# Tuning a nanobody against a UPF0033 domain protein

The target is a UPF0033 domain-containing protein from Hyphomicrobiales: MPVDADPGKPGSEQPDSDQPDSDLPRLLDLKGLKCPLPALHTRRALERATPGQRFEVVCTDPMAVIDIPHLVRQLGDIVESSERRAVELVFRIRKA

The starting binder is a 125-residue nanobody: QVQLVESGGGLVQAGGSLRLSCAASGRTSSILAMGWFRQAPGKEREFVAAILLFGDNTYYADSVKGRFTISRDNAKNTVYLQMNSLKPEDTAVYYCAAAKYPPGPGRDENEYDYWGQGTQVTVSS

In silico complex, binder last:
């Protein structure tokens, strides 16, 4: 599945030599959003993602501690890690 | 990796109280839930209580509601189980458990990733 590469690159054609961006997580900054919005944004991102694509989901809503892992499992995708910070939750997830 | 050490078990008369402690060490920021399970001789290990380490959610087995209270002290990476109105049926080895991802209702032991060695609670009649 091709990943849309930088189309403005001269002399080096992205369509021919593309490597997926799956090694670099895409940031989903969901701080300040409350249930159900963190889960809805995460679902949309995962539904558009290609296999192997990684996301770093950052939330502040306490409900995200339940909602995000549940959503990811429900979709059949992968929670690779999580981290509690003083006021934030961080989930690192990958599209299966 | 996370290590869990329980303390506070012992012998107590029926109607008495005990407070169990579970100290977590290691990569504690990677766990989102902690809880207590217990196992009486000849029985399967059963859920007692759980707490999410972000927010205010707590969960209890029906058999302990109103008598046991789970709480946490984030500064000490420690979870407590205050056990009041103890009954001989509460006699068991109590295990602390921690999960990288919160269990659904908190009751499925297979969703917990780390376990302590257990502490004995004996309630005499």
């Amino acid at each position: 599945m091709p990943v849309d590469a930088d189309p403005g690159k001269p002399g080096s054609e992205q369509p021919d030599s593309d490597q997926p961006d799956s090694d670099l997580p895409r940031l989903l900054d969901l701080k300040g959003l409350k249930c159900p919005l963190p889960a809805l944004h995460t679902r949309r991102a995962l539904e558009r993602a290609t296999p192997g694509q990684r996301f770093e989901v950052v939330c502040t809503d306490p409900m995200a501690v339940i909602d995000i892992p549940h959503l990811v499992r429900q979709l059949g995708d992968i929670v690779e890690s999580s981290e509690r910070r003083a006021v934030e939750l961080v989930f690192r997830i990958r599209k299966a | 990796q996370v290590q869990l050490v329980e303390s506070g078990g012992g012998l107590v008369q029926a109607g008495g109280s005990l407070r169990l402690s579970c100290a977590a060490s290691g990569r504690t920021s990677s766990i989102l839930a902690m809880g207590w399970f217990r196992q009486a001789p000849g029985k399967e290990r059963e859920f007692v209580a759980a707490i999410l380490l972000f927010g205010d959610n707590t969960y209890y087995a029906d058999s302990v509601k109103g008598r046991f209270t789970i709480s946490r002290d984030n500064a000490k990476n420690t979870v407590y189980l205050q056990m009041n109105s103890l009954k001989p049926e509460d006699t068991a080895v109590y295990y602390c458990a921690a999960a990288k991802y919160p269990p659904g209702p908190g009751r499925d032991e297979n969703e917990y990733d780390y376990w302590g060695q257990g502490t004995q609670v004996t309630v005499s009649s």

Numbering runs sequentially along each chain, with no antibody scheme. Every structure and outcome here is a model prediction, and experiments could tell a different story.

The site spans a target helix carrying V65 and I66, strands carrying V79, R84, L89 and F91, and loops around T60 and V87. All three of the nanobody's binding loops, CDR1 to CDR3, touch it. Each design makes one change to the working design, the best binder so far.

## 1. S29→H

The binder's S29, in CDR1, forms a backbone-to-backbone hydrogen bond with target R84. Next to the working design, the S29→H variant is predicted to bind worse.

No reliable pose emerges. Histidine has the same backbone atoms to offer, so the trouble may lie in accommodating its larger side chain.

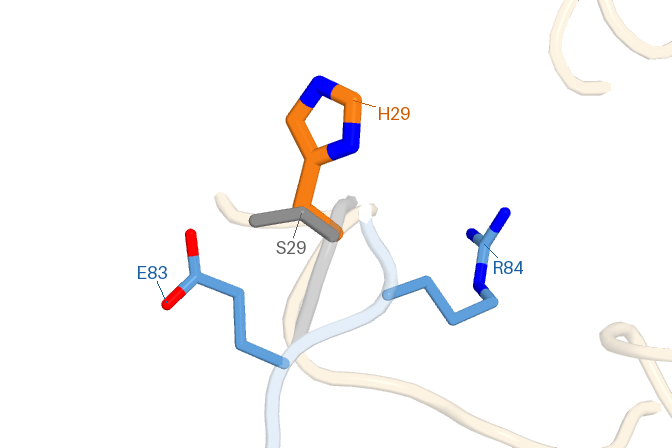
S29→H beside target E83 and R84, with the old side chain in gray, the new one in orange and target residues in blue. Each close-up shows one of several predicted models, with close polar atoms joined by dashes; the description keeps to bonds found in a majority of the models.

## 2. L53→A

In CDR2, L53 rests against target R84. The L53→A variant performs worse than the working design in the prediction.

Its position on the target is uncertain. Arginine has a greasy stem beneath its charged tip, and alanine is probably too short to pack against it.

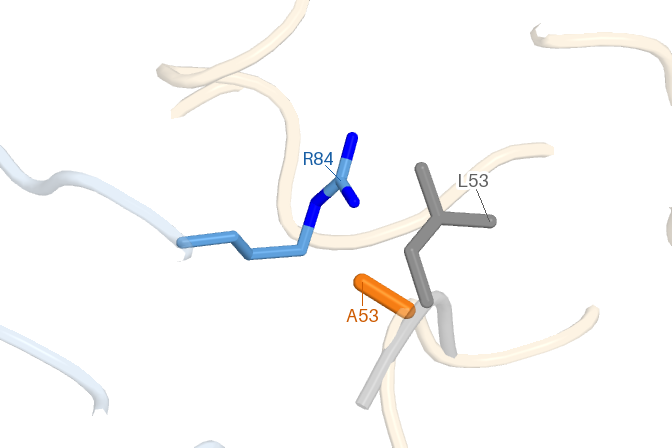
L53→A near target R84, with the variant laid onto the earlier pose.

## 3. F54→L

Next along CDR2, F54 sits in a pocket formed by target T60, P62, V65, V87, E88 and L89. F54→L brings a loss in predicted affinity.

The model cannot settle on a binding mode. Leucine is still hydrophobic, but it likely fills less of the pocket than a flat aromatic ring.

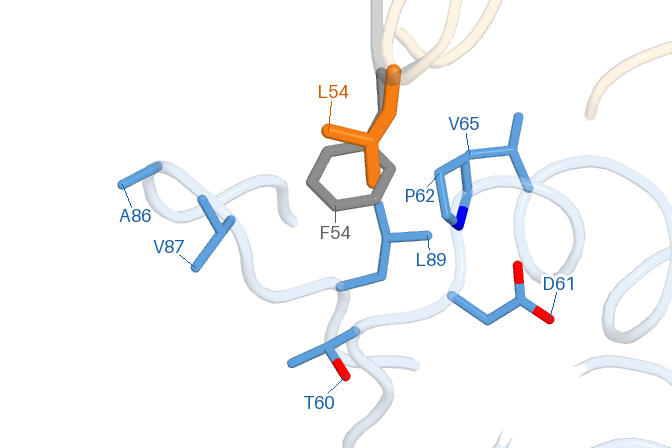
F54→L among target T60, P62, V65, V87 and L89.

## 4. L53→I

This design swaps the leucine lying against target R84 for its isomer. With L53→I, the binder is expected to grip more loosely than the working design.

Again there is no dependable pose. Isoleucine matches leucine in size but branches closer to the backbone. Together with the alanine result, this suggests that both reach and shape matter.

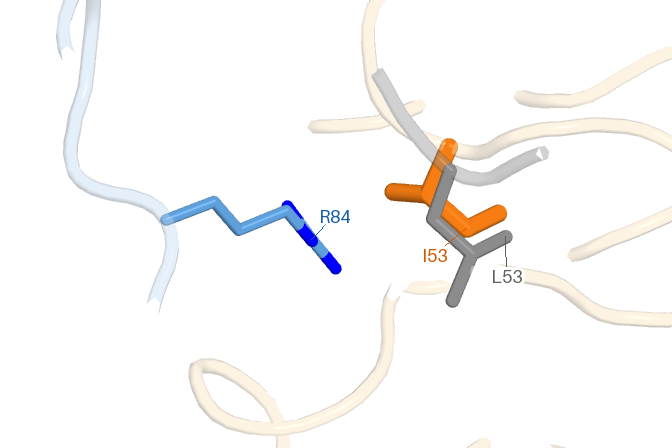
L53→I beside target R84.

## 5. F54→W

Here a larger aromatic replaces F54 in the pocket between target T60, V65 and L89. Compared with the working design, the F54→W variant is predicted to bind far better, and it becomes the new working design.

Tryptophan keeps phenylalanine's packing partners and adds a hydrogen bond to the backbone of target T60. A broader ring with an NH donor seems well suited to a greasy pocket edged by backbone. The gain comes even though the binder's framework residue R72 now lies near the similarly charged target R84.

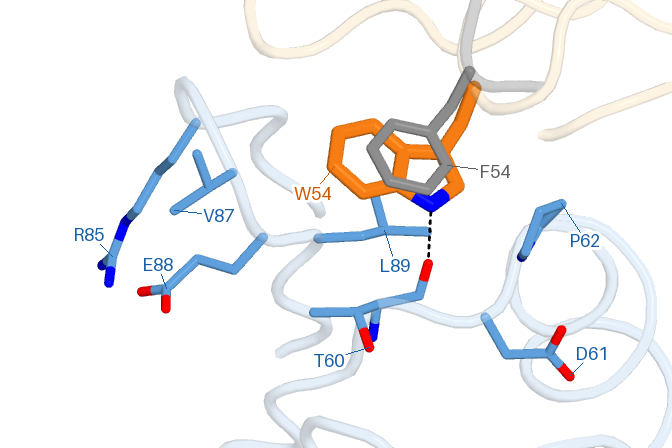
F54→W among target T60, D61, P62, V87, E88 and L89.

## 6. T28→D

T28, in CDR1, makes a backbone hydrogen bond to target R84. Against the target, T28→D is computed to perform far worse than the working design.

The complex cannot be placed with confidence. An acid near an arginine sounds attractive, but the original contact is a backbone one. Aspartate may instead disturb the loop that presents it.

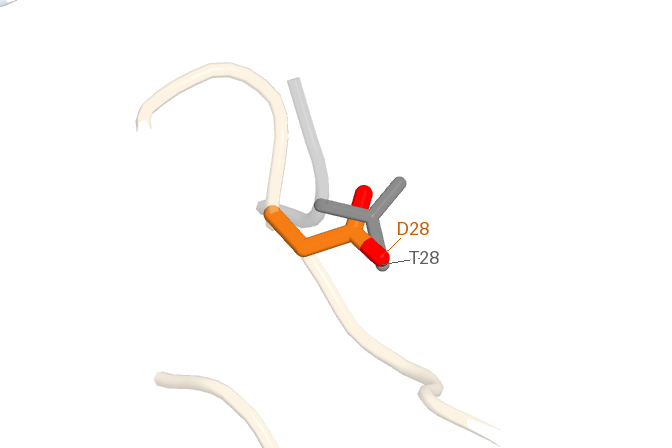
T28→D laid onto the earlier pose, with no target residue close enough to draw.

## 7. W54→D

The binder's W54 fills its pocket and bonds to the backbone of target T60. For W54→D, the prediction is a large loss in affinity.

No convincing pose remains. Aspartate removes the ring and would put a charge among target P62, V65 and L89, which likely offer little to compensate for the water it must shed.

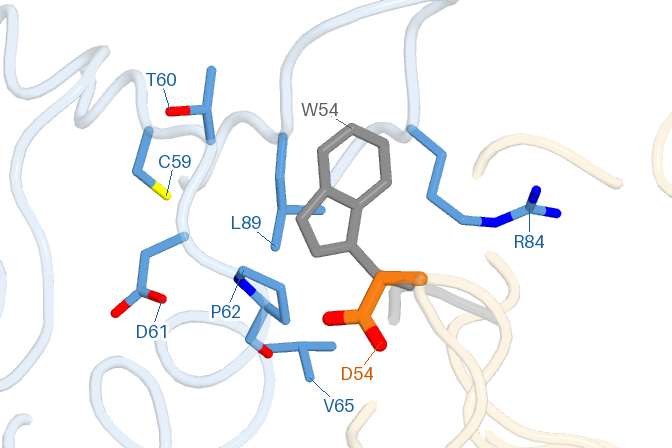
W54→D laid onto the earlier pose, near target T60, D61, P62, V65 and L89.

## 8. S29→E

Back in CDR1, glutamate replaces the serine whose backbone pairs with target R84. Once S29→E is made, the modelled grip is looser than the working design's.

The backbone bond survives, and E29 now lies against target E83. Bringing two acids together may cost something. Since histidine also does worse, a broader reading is that this position prefers a small side chain.

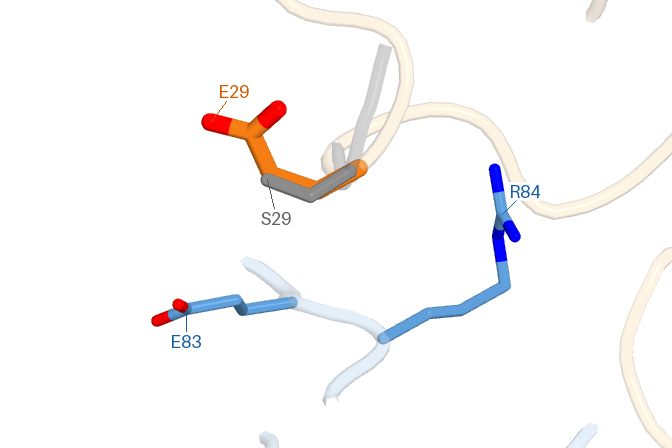
S29→E beside target E83 and R84.

## 9. P103→Y

P103, in CDR3, has no consistent contact with the target. Next to the working design, P103→Y is predicted to bind better, so the change is carried forward with W54.

Y103 packs against P69 and R73 on the target helix. Tyrosine's flat face suits both a proline ring and an arginine side chain, and this added surface probably explains the gain. Elsewhere, binder L32 picks up target L89 and binder Y101 picks up target P69, while W54 trades target P62 for R84.

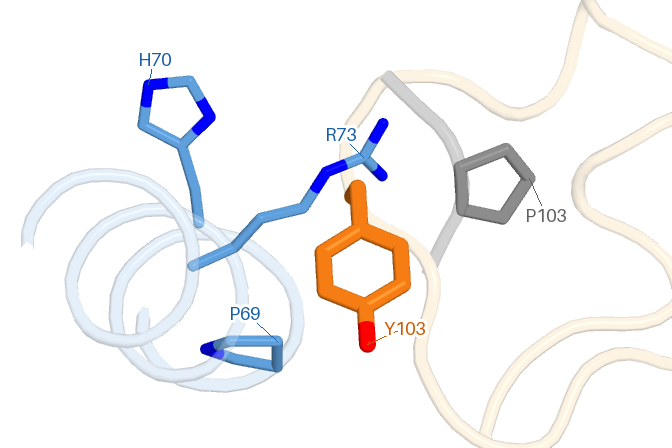
P103→Y near target P69, H70 and R73, with the old binder laid onto the new pose.

## 10. L32→K

L32, in CDR1, nestles among target V65, S82, R84, L89 and F91. The L32→K variant performs far worse than the working design in the prediction.

The model finds no trustworthy arrangement. Lysine would bring a positive charge into a largely hydrophobic patch, right beside target R84, and both features are likely unfavorable.

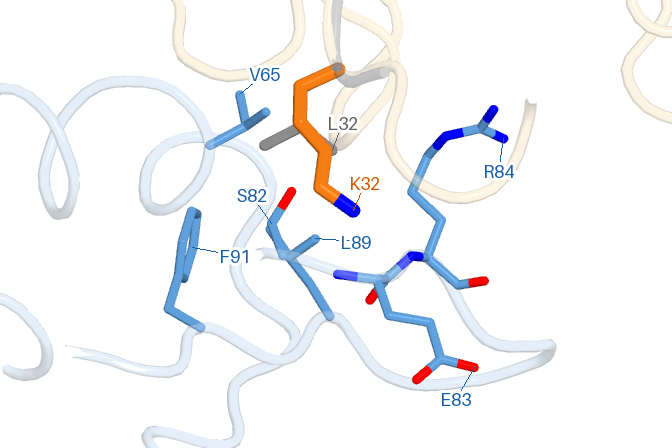
L32→K laid onto the earlier pose, among target V65, S82, R84, L89 and F91.

## 11. T28→I

Isoleucine replaces T28, which holds target R84 through a backbone hydrogen bond. T28→I gives essentially no change in predicted affinity, and the working design keeps threonine.

The bond persists, and binder W54 regains contact with target P62. Threonine's hydroxyl therefore looks dispensable. Threonine and isoleucine are both uncharged and branched near the backbone, traits that aspartate lacks and that may help the loop hold its shape.

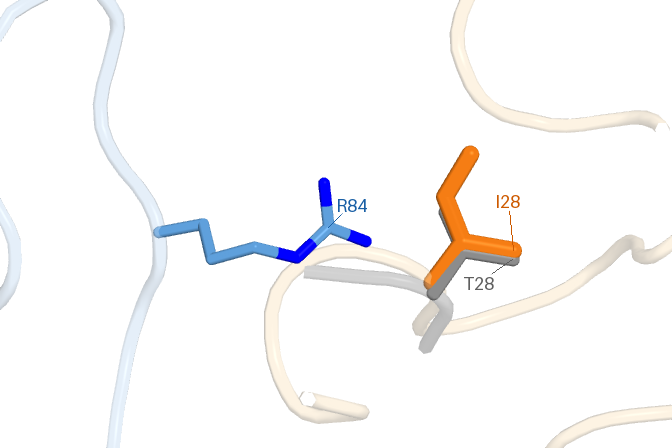
T28→I beside target R84.

## 12. W54→I

W54 now touches target T60, V65, R84, V87, E88 and L89, and still bonds to the T60 backbone. With W54→I, the binder is expected to grip far more loosely than the working design.

Its placement becomes unclear. As with leucine, being hydrophobic appears insufficient: isoleucine has neither a broad ring nor a side-chain hydrogen bond donor.

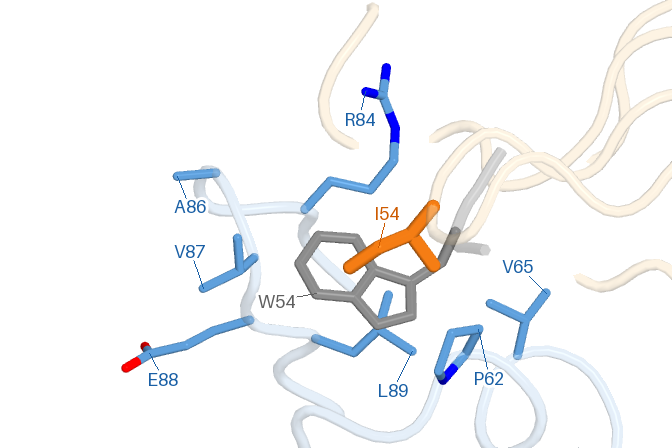
W54→I among target P62, V65, R84, V87, E88 and L89.

## 13. Y101→R

In CDR3, Y101 lies against target P69, V79, S81 and S82 and bonds to the backbone of E80. Relative to the working design, Y101→R is predicted to bind worse.

R101 keeps P69 and V79, loses the serines, and bonds to the backbones of V79 and E80. Binder K100 also gains a backbone hydrogen bond to target S82. The extra bonds do not pay off, perhaps because a flexible, charged side chain suits the nonpolar P69 and V79 poorly.

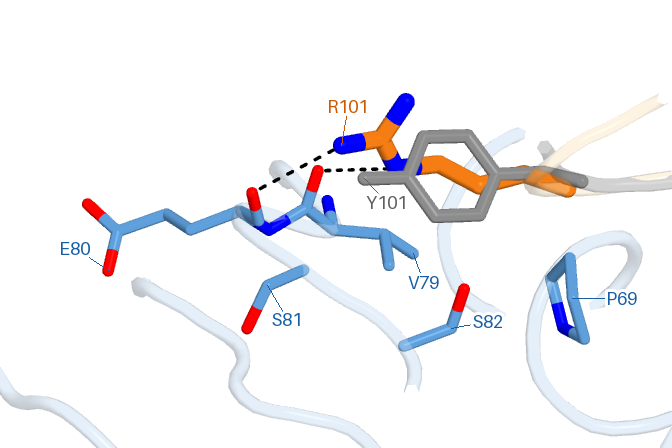
Y101→R beside target P69, V79, E80, S81 and S82.

## 14. L52→Y

L52, in CDR2, leans on V65 and I66 of the target helix. Against the target, L52→Y is computed to perform far worse than the working design.

Tyrosine touches the same pair, and binder W54 regains target P62. However, CDR3 loses contacts between Y101 and target P69, and between P102 and target V65. The bulkier ring may be nudging that loop away from the helix.

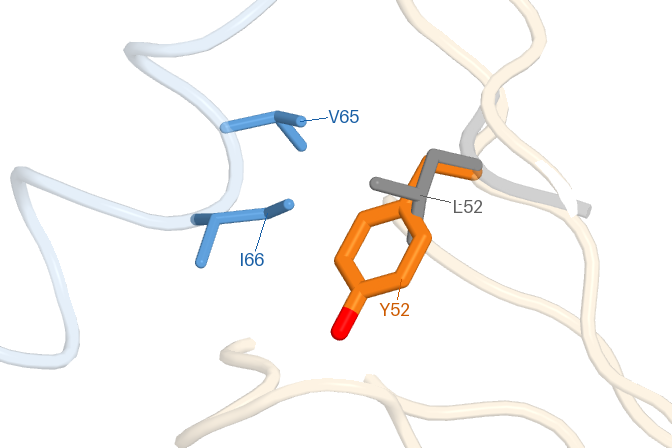
L52→Y against target V65 and I66.

## 15. Y101→I

Isoleucine replaces Y101, which spans target P69, V79, S81 and S82 and bonds to the E80 backbone. Y101→I delivers a large gain in predicted affinity and joins W54 and Y103 in the working design.

I101 touches only P69 and V79, giving up the hydrogen bond. Meanwhile, binder W54 recovers target P62 and shifts its backbone bond from T60 to D61. The contacts alone do not explain so large a gain. Plausibly, a compact nonpolar side chain fits better than tyrosine or arginine and lets the whole binder settle.

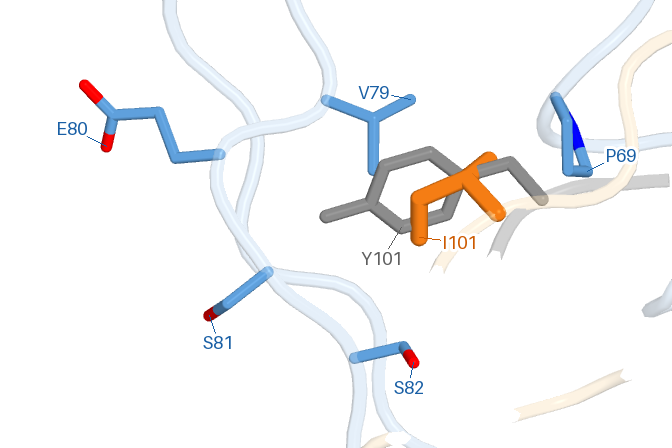
Y101→I beside target P69, V79, E80, S81 and S82.

## 16. L32→E

This design puts an acid at L32, whose neighbors are target V65, S82, R84, L89 and F91. Once L32→E is made, the modelled grip is far looser than the working design's.

No credible pose is found, although glutamate could in principle pair with R84. With both charges faring badly, this patch most likely needs a hydrophobic partner.

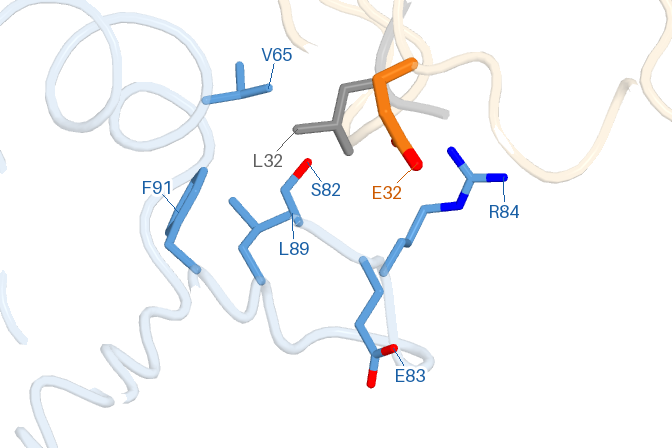
L32→E among target V65, S82, R84, L89 and F91.

## 17. W54→F

Phenylalanine returns in place of W54, which packs into its pocket and bonds to the backbone of target D61. Next to the working design, W54→F is predicted to bind worse.

F54 touches the same target residues, T60, P62, V65, V87, E88 and L89, but lacks the hydrogen bond. Tryptophan's advantage thus survives the CDR3 changes, though we cannot separate the value of its NH from that of its size.

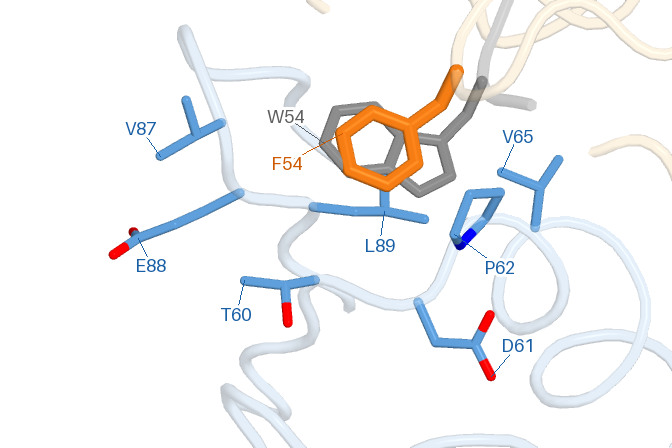
W54→F among target T60, D61, P62, V65, V87, E88 and L89.

## What this target wants

The best binder is design 15, combining F54→W, P103→Y and Y101→I. It has a confidently modelled interface and is predicted to bind far better than the starting nanobody.

Its sequence is: QVQLVESGGGLVQAGGSLRLSCAASGRTSSILAMGWFRQAPGKEREFVAAILLWGDNTYYADSVKGRFTISRDNAKNTVYLQMNSLKPEDTAVYYCAAAKIPYGPGRDENEYDYWGQGTQVTVSS

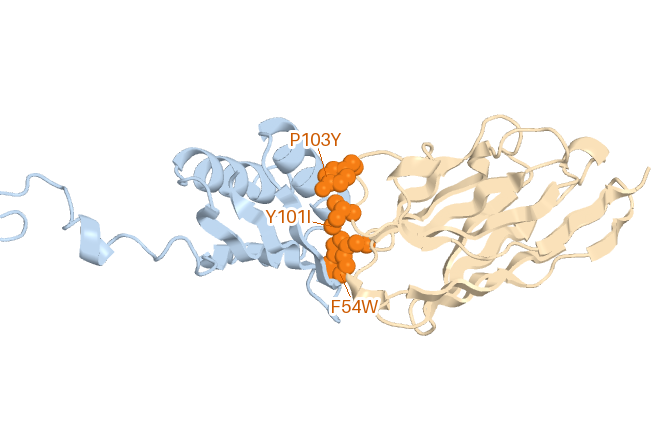
The final complex, with the target in pale blue, the binder in pale orange and the changed side chains as orange spheres.

The predictions favor tryptophan at binder position 54, filling the pocket around target P62, V65 and L89 and bonding to nearby backbone. Around it they favor leucines: L32 on the hydrophobic patch with target F91, L52 against target V65 and I66, and L53 along target R84. In CDR3, they prefer compact, nonpolar isoleucine at 101 for target P69 and V79, and tyrosine at 103 for target P69 and R73.

CDR1 holds target R84 through backbone hydrogen bonds from T28, S29 and I31. Small serine is preferred at 29, while threonine and isoleucine serve about equally at 28.

The predictions argue against a smaller residue at 54, a bulky ring at 52, and shortening or rebranching L53. They also disfavor every charged replacement tried, at 28, 29, 32, 54 and 101. Despite its arginines and glutamates, this site seems mainly to reward well-fitted nonpolar and aromatic side chains.